Substitutions in a nanobody against hordoindoline-A

The target is hordoindoline-A from barley (Hordeum vulgare).

Target sequence: EGGAGGGGAQQCPLGTKLDSCRNYLLDRCTTMKDFPVTWRWWTWWKGGCEELLHDCCSQLSQMPPQCRCNIIQGSIQRDLGGFFGFQRDRTVKVIQAAKNLPPRCNQGPACNIPSTIGY

Starting nanobody, numbered sequentially along the chain: QVQLQESGGGLVQAGGSLRLSCTTSGFILKLSILSWFRQAPGEEREFVGAISYSSDRTDYADSVKGRFTISRDNAKNTFYLQMNSLKTEDTAVYYCARILPDQGINDPDVWGQGTQVTVSS

Predicted structure:
């Protein structure tokens, strides 16, 4: 899998940020099922996560299919380095969720994102 | 890494108004809850109010409802506590804090250093 610098050579809009995908992945939207529905901010959290995913999928659909995984990886790579003070298992969860964004959006198979991109 | 810094504290007469600011630095997750707490001498910190970083949802302690208003200006990386109709019992060190939604409302993960508000009679 490359991990290496496939940095956006051909036709990939590397300057485009996937802010909604980045926020979805970093705002812990994948942990919502662990909280009771009766928490009074839960509805706001659920709605925010649904909006973020919807916007993320829309942004991805506007990109060439061959660029999507590289752009997803790049969108979180600096944050994972900046999150090095995070516990290791949280980093793994963010990478796992990022791998699964294209199928979650019905836009192709899971990405091959190396577990070491936070180094 | 998120850092928070309060400003705007001071001495004010009862019935008066004061506006506190909290400047944020670092990356703020869109689903953060931005909050104010206060601590009077000899007491534990108590929740004052909160606003979501990404919407207008707010929540206030009963003791300040109708008198205090929280607002935010994300373009300036700042959120505010407008305190009106101040009472001597509002005297406290006021802290701003960030709460993540998978934490409890009384369980912020980042705190500011605090600013003193003193309400004289």

All structures and binding outcomes described here come from computation, and none has been measured.

Round 1. The first variant changes binder serine 55 to phenylalanine, and its predicted binding is far stronger than that of the starting design. In CDR2, the second binding loop, the serine hydrogen-bonds to target Trp44. The phenylalanine instead rests against target Gly48 and Glu51, while binder Ser54 picks up a backbone hydrogen bond with Trp44. The ring probably helps by covering more of the target helix while a neighbor preserves the polar link. This variant becomes the template, the best design so far, on which further substitutions are made.

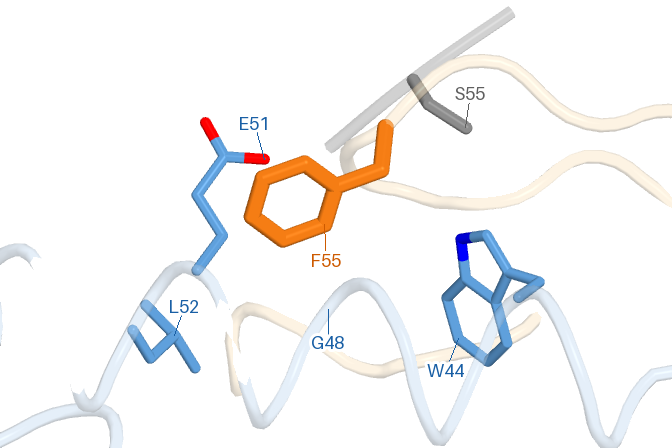
Serine 55 to phenylalanine beside target Trp44, Gly48, Glu51 and Leu52, with the old side chain gray, the new one orange and target residues blue. Here and below, any dashes link polar atoms that lie close in one sampled model; only those that persist from model to model count as bonds in the text.

Round 2. As for serine 52 to proline, in CDR2, the binder is predicted to bind about as well as before. The serine touches target Trp41 and Trp44, and the proline only Trp44. The binder shifts, gathering more contacts around Trp44 but loosening its first loop, CDR1, from target Arg22, Asn23 and Leu26. These changes may cancel, and the template stays.

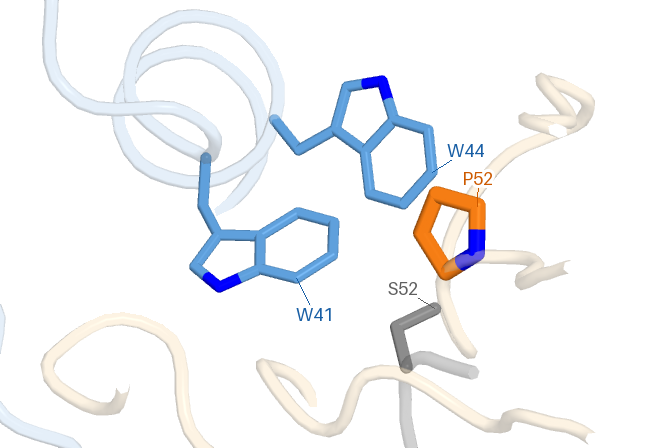
Serine 52 to proline, with target Trp41 and Trp44.

Round 3. When phenylalanine 27 to glutamate is modeled, the complex is destabilized. This CDR1 ring lies against target Arg22, Leu26 and Phe83. The glutamate forms a salt bridge with Arg22, but it also sits near the negative target Asp79, and the binder shifts. An ion pair beside a like charge seems a poor exchange for nonpolar packing, and the substitution is dropped.

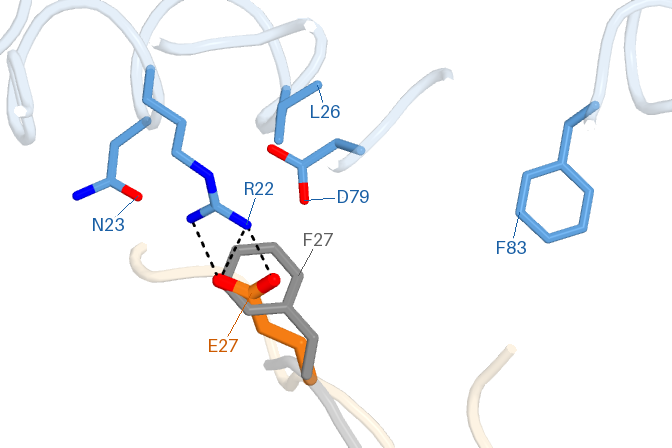
Phenylalanine 27 to glutamate, with target Arg22, Leu26, Asp79 and Phe83.

Round 4. Computed against the template, isoleucine 105 to proline is strongly negative for binding. In the third loop, CDR3, the isoleucine contacts target Trp41, whereas the proline meets target Trp39. Distant CDR1 contacts with target Arg22, Leu26 and Cys49 also disappear. Proline restricts the backbone, so it may reshape the loop and disturb the wider fit. Isoleucine stays.

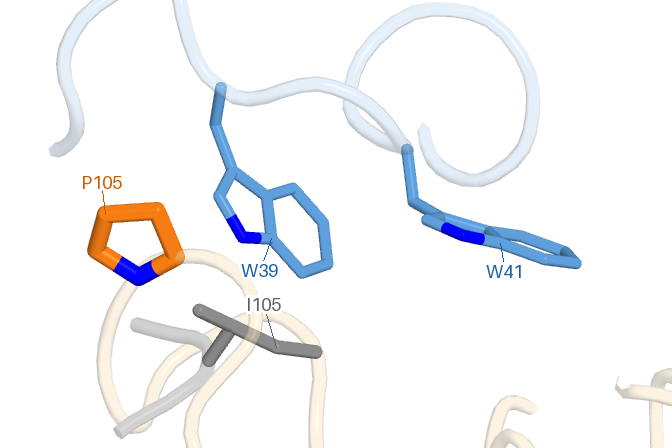
Isoleucine 105 to proline, with target Trp39 and Trp41.

Round 5. Following aspartate 59 to tyrosine, the complex shows severely impaired predicted binding. The CDR2 aspartate forms a salt bridge with target Arg40 and touches target Trp41. The variant cannot be placed reliably on the target, so its contacts are unknown. Lost charge pairing and added bulk are both plausible causes, and the template keeps aspartate.

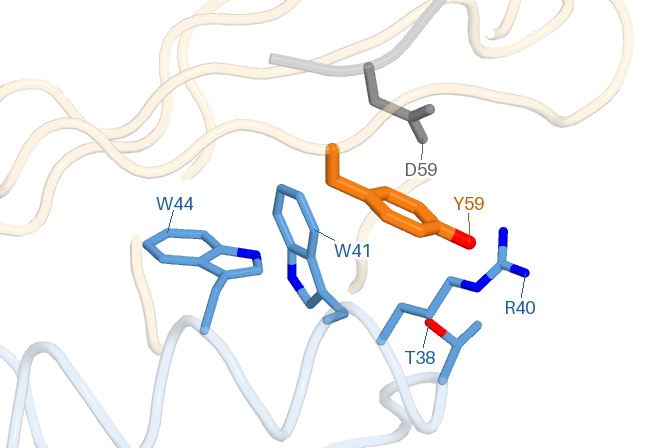
Aspartate 59 to tyrosine, with target Thr38, Arg40, Trp41 and Trp44.

Round 6. Carrying serine 52 to methionine, the binder is expected to bind like the template. The longer side chain keeps target Trp44 but loses target Trp41. Elsewhere, binder Leu31 trades packing against target Trp44 for Trp45, and binder Lys30 moves its backbone hydrogen bond from target Asp27 to Asn23. Contacts appear to be rearranged without net benefit, and the template is unchanged.

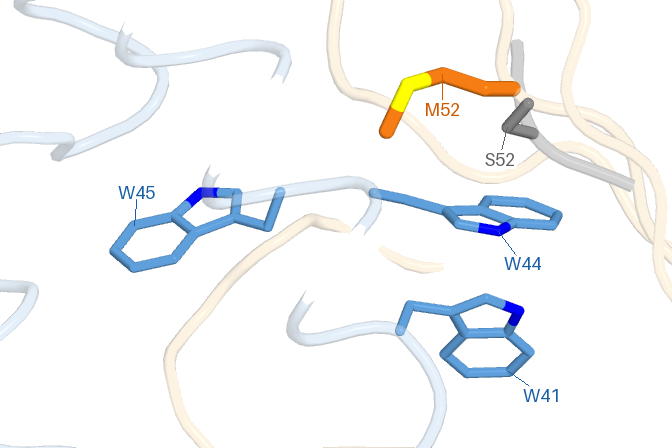
Serine 52 to methionine, with target Trp41, Trp44 and Trp45.

Round 7. The variant assessed here combines serine 52 to proline, arginine 57 to serine and isoleucine 105 to proline, and its predicted binding is weaker than the template's. Binder Pro52 retains target Trp41 and Trp44. In CDR2, Ser57 hydrogen-bonds to Trp41, replacing the arginine's bond to the backbone of target Arg40. Binder residue 105 moves from Trp41 to target Phe35 as the nanobody shifts. Round 4 makes Pro105 the natural suspect, although the three effects cannot be separated here. The set is discarded.

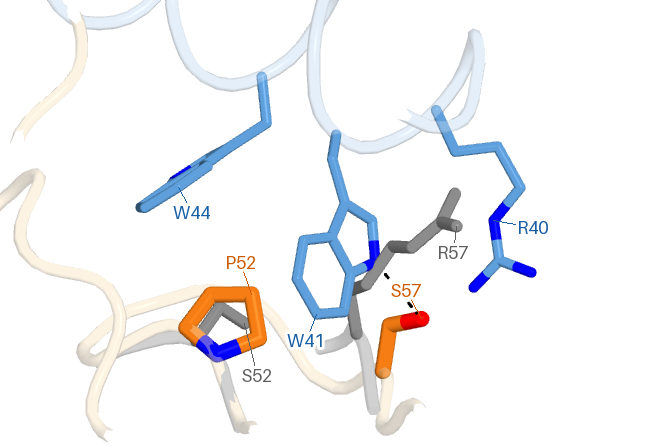
Arginine 57 to serine and serine 52 to proline near target Arg40, Trp41 and Trp44, with the old binder overlaid on the new pose.

Round 8. With phenylalanine 27 to aspartate, the binder ends up binding worse in the prediction. Like glutamate, the shorter acid pairs with target Arg22, lies close to target Asp79 and gives up the ring's packing against target Leu26 and Phe83. Two acids behaving alike suggest that this patch prefers a broad nonpolar surface to a negative charge. Phenylalanine stays.

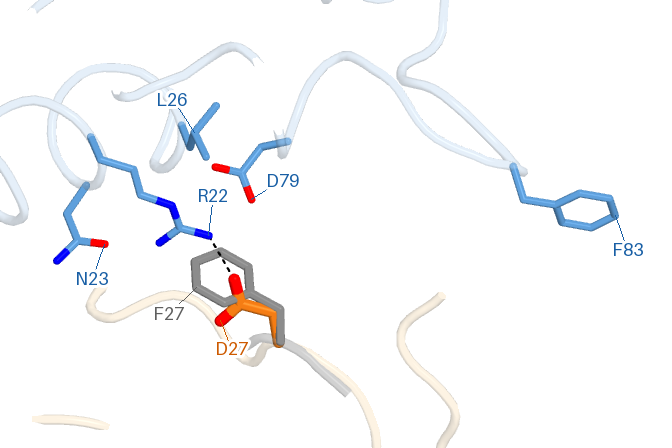
Phenylalanine 27 to aspartate, with target Arg22, Leu26, Asp79 and Phe83.

Round 9. When leucine 29 to glycine, tyrosine 53 to arginine and arginine 57 to serine are modeled together, the complex is stabilized. In CDR1, Leu29 contacts target Leu26, Asp27 and Phe83, while glycine only grazes Asp27. In CDR2, Tyr53 has no lasting contact, and arginine just brushes target Trp44. Binder Ser57 hydrogen-bonds to target Arg40 without putting a second positive charge beside it, which may relieve repulsion.

Binder Leu31 and Ile33 also gain contacts with target Trp45, and binder Phe55 moves from target Gly48 and Glu51 onto Trp44. This round alone cannot assign the credit, and all three substitutions enter the template.

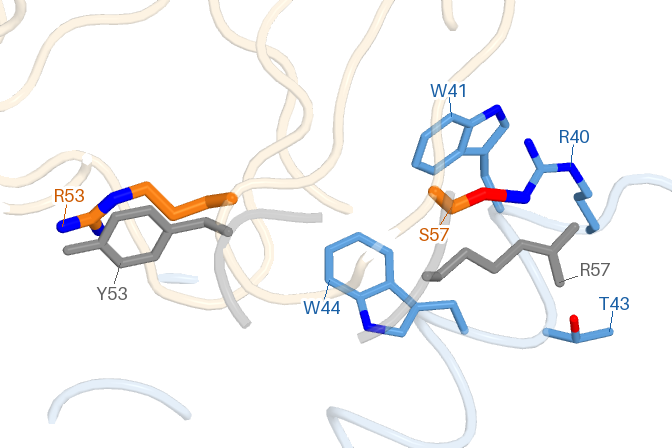
Arginine 57 to serine and tyrosine 53 to arginine, with target Arg40, Trp41, Thr43 and Trp44.

Round 10. Against the new template, the computed outcome of phenylalanine 55 to glycine is flat for binding. The ring's contact with target Trp44 vanishes, and target Arg40 exchanges its hydrogen bond with binder Ser57 for a salt bridge with binder Asp59. That may compensate, or the ring may matter less now that it has left its round 1 site. The template keeps phenylalanine.

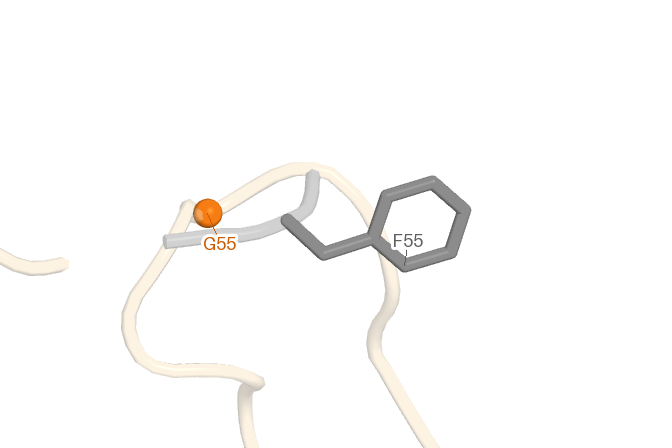
Phenylalanine 55 to glycine, with the old binder overlaid on the new pose and no target residue near enough to draw.

Round 11. Following glycine 29 to leucine, serine 52 to alanine and phenylalanine 55 to glycine, predicted binding is greatly impaired. Binder Leu29 regains target Leu26, Asp27 and Phe83, binder Ala52 keeps target Trp41 and Trp44, and binder Gly55 has no stable partner. Binder Leu31, however, loses its backbone hydrogen bond with Asp27. Since Gly55 alone is tolerated, suspicion falls on the other two substitutions or on the combination. None is kept.

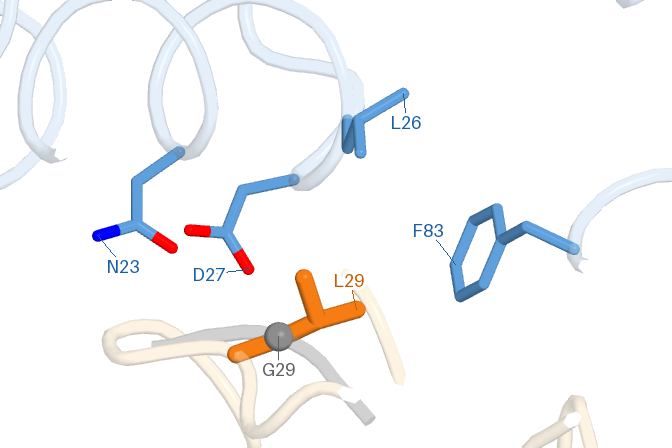
Glycine 29 to leucine, with target Asn23, Leu26, Asp27 and Phe83.

Round 12. Carrying glycine 29 to leucine alone, the binder is predicted to bind far worse than the template. The leucine reaches target Asp27, Arg28 and Phe83, where glycine hardly makes contact. Yet the nanobody shifts, and its Leu31 loses both packing against target Trp44 and a backbone hydrogen bond with target Trp45. Glycine stays, its small size or flexibility probably letting CDR1 settle. A side chain can add contacts of its own while costing its neighbors better ones.

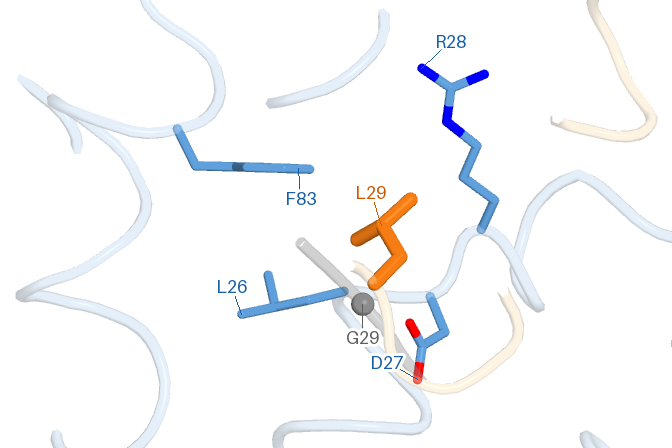
Glycine 29 to leucine, with target Leu26, Asp27, Arg28 and Phe83.

Round 13. Here the isoleucine 33 to leucine variant is assessed, and its computed binding is far weaker than the template's. The CDR1 isoleucine lies against target Trp41 and Trp45, and no dependable arrangement emerges for the variant. Leucine has the same size but branches farther from the backbone, so shape may be decisive, though there are no new contacts to confirm this. Isoleucine is retained.

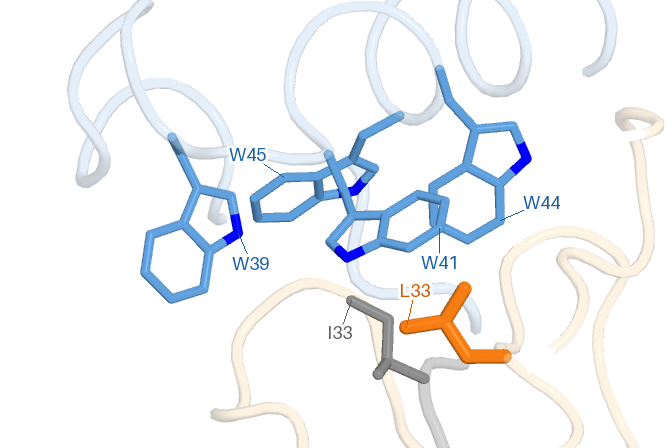
Isoleucine 33 to leucine, with target Trp39, Trp41, Trp44 and Trp45.

Round 14. As for phenylalanine 55 to serine, predicted binding ends up about where it was. The serine only skims target Trp44, where the ring rests. Binder Asp102 loses a salt bridge with target Arg90, while binder Gln1 gains contacts with target Phe83 and Gln87. Undoing round 1 now has little effect, which suggests that a substitution's value depends on the surrounding sequence. The template stays.

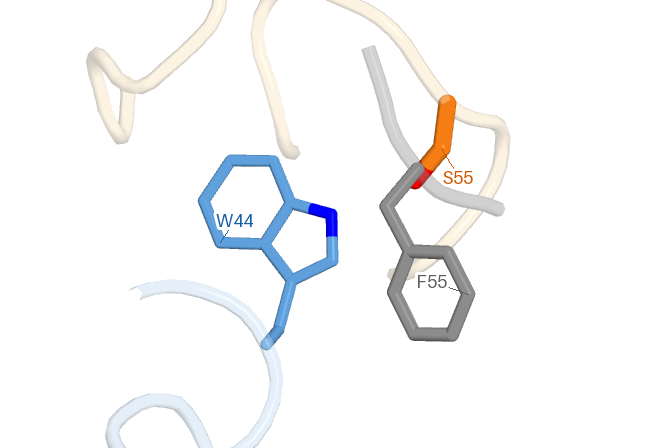
Phenylalanine 55 to serine, with target Trp44.

Round 15. When phenylalanine 27 to lysine, aspartate 59 to tyrosine and aspartate 109 to alanine are modeled, the complex is greatly destabilized. The nanobody docks differently. Its Lys27 touches only target Gly82, abandoning the ring's broad patch around target Arg22 and Leu26. Binder Tyr59 extends the aspartate's contact with target Trp41 to Arg40 and Trp44, but Ala109 in CDR3 forfeits salt bridges with target Arg28 and Arg90. Any of the three could contribute, and all are dropped.

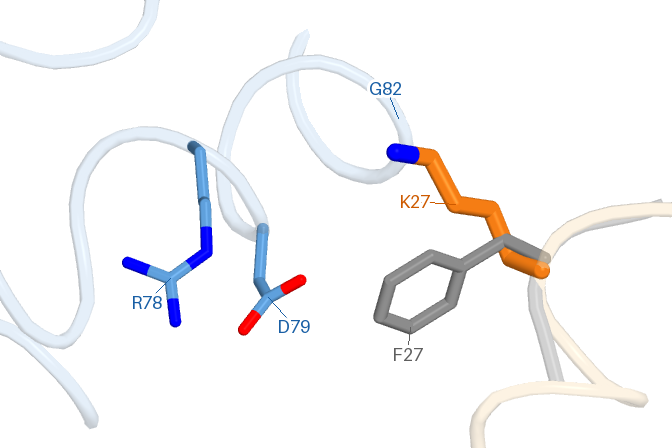
Phenylalanine 27 to lysine near target Arg78, Asp79 and Gly82, with the old binder overlaid on the new pose.

Round 16. Computed against the template, phenylalanine 55 to tyrosine is negative for binding. Packing against target Trp44 gives way to glancing contact with target Trp44, Gly48 and Glu51. Binder Leu31 also loses Trp44, and binder Asp102 its salt bridge with target Arg90. Since glycine and serine are tolerated, the likely problem is accommodating a hydroxyl at the tip of a rigid ring. The substitution is not kept.

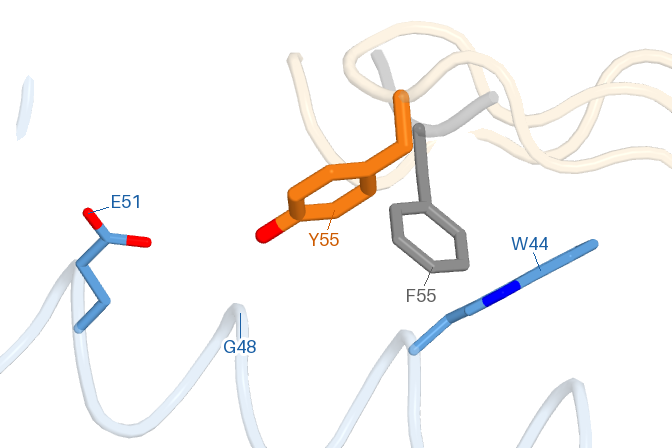
Phenylalanine 55 to tyrosine, with target Trp44, Gly48 and Glu51.

Round 17. Following leucine 31 to lysine, serine 32 to tryptophan and isoleucine 105 to tryptophan, the complex shows much poorer predicted binding. In the template, binder Leu31 nestles among target Asp27, Trp44, Gly48, Cys49 and Leu52, binder Ser32 grazes Asp27 and Trp44, and binder Ile105 meets target Trp39. The variant's placement is too uncertain to interpret. A charge in a largely nonpolar pocket could be costly, as could two bulky rings, and the template stands.

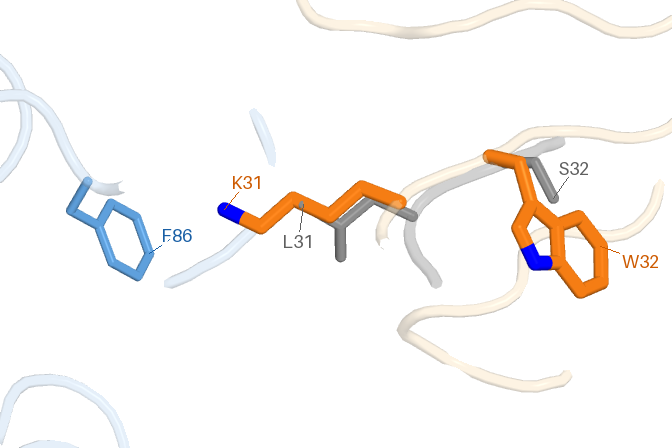
Leucine 31 to lysine and serine 32 to tryptophan, with target Phe86 and the old binder overlaid on the new pose.

Round 18. Carrying serine 52 to proline, the binder is predicted to bind better than the template. Unlike in round 2, the proline keeps both target Trp41 and Trp44, and the nanobody stays in place. Binder Ser57 loses its hydrogen bond with target Arg40, so the contacts do not explain the gain. Proline may stiffen CDR2 in a shape that now fits, and it is carried forward.

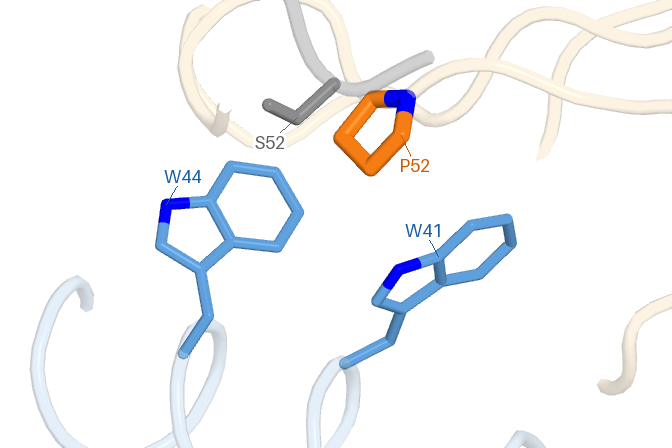
Serine 52 to proline, with target Trp41 and Trp44.

The round 18 variant is the best design overall, with predicted binding far stronger than at the start. It carries leucine 29 to glycine, serine 52 to proline, tyrosine 53 to arginine, serine 55 to phenylalanine and arginine 57 to serine, and its interface is modeled with confidence.

Final sequence: QVQLQESGGGLVQAGGSLRLSCTTSGFIGKLSILSWFRQAPGEEREFVGAIPRSFDSTDYADSVKGRFTISRDNAKNTFYLQMNSLKTEDTAVYYCARILPDQGINDPDVWGQGTQVTVSS

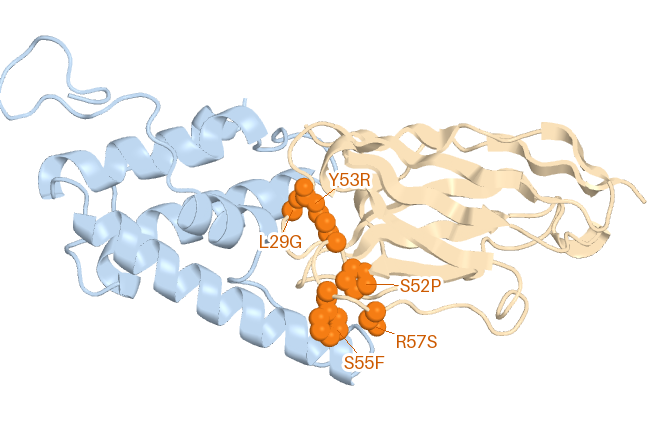
The whole final complex, with the target pale blue, the binder pale orange and side chains that differ from the start as orange spheres.

The predictions favor a binder that fits closely against target Trp41, Trp44 and Trp45 with nonpolar side chains. Binder Ile33 touches all three, Pro52 lies against the first two, and Leu31 occupies the neighboring pocket, with backbone hydrogen bonds to target Asp27 and Trp45. Glycine at binder position 29 appears to support that fit, and position 27 favors phenylalanine over either acid. Binder position 55 accepts phenylalanine, glycine or serine once the round 9 substitutions are present.

Around this core, the favored design places Asp102 and Asp109 against target Arg28, with Asp109 also pairing with target Arg90, and a small polar Ser57 against target Trp41. None of these three binder positions is tested alone.

The predictions argue against acids at binder position 27, restoring leucine at 29, leucine at 33, tyrosine at 55 or 59, and proline at 105. They also favor retesting substitutions when the template changes, since the effects at binder positions 52 and 55 depend on the rest of the design.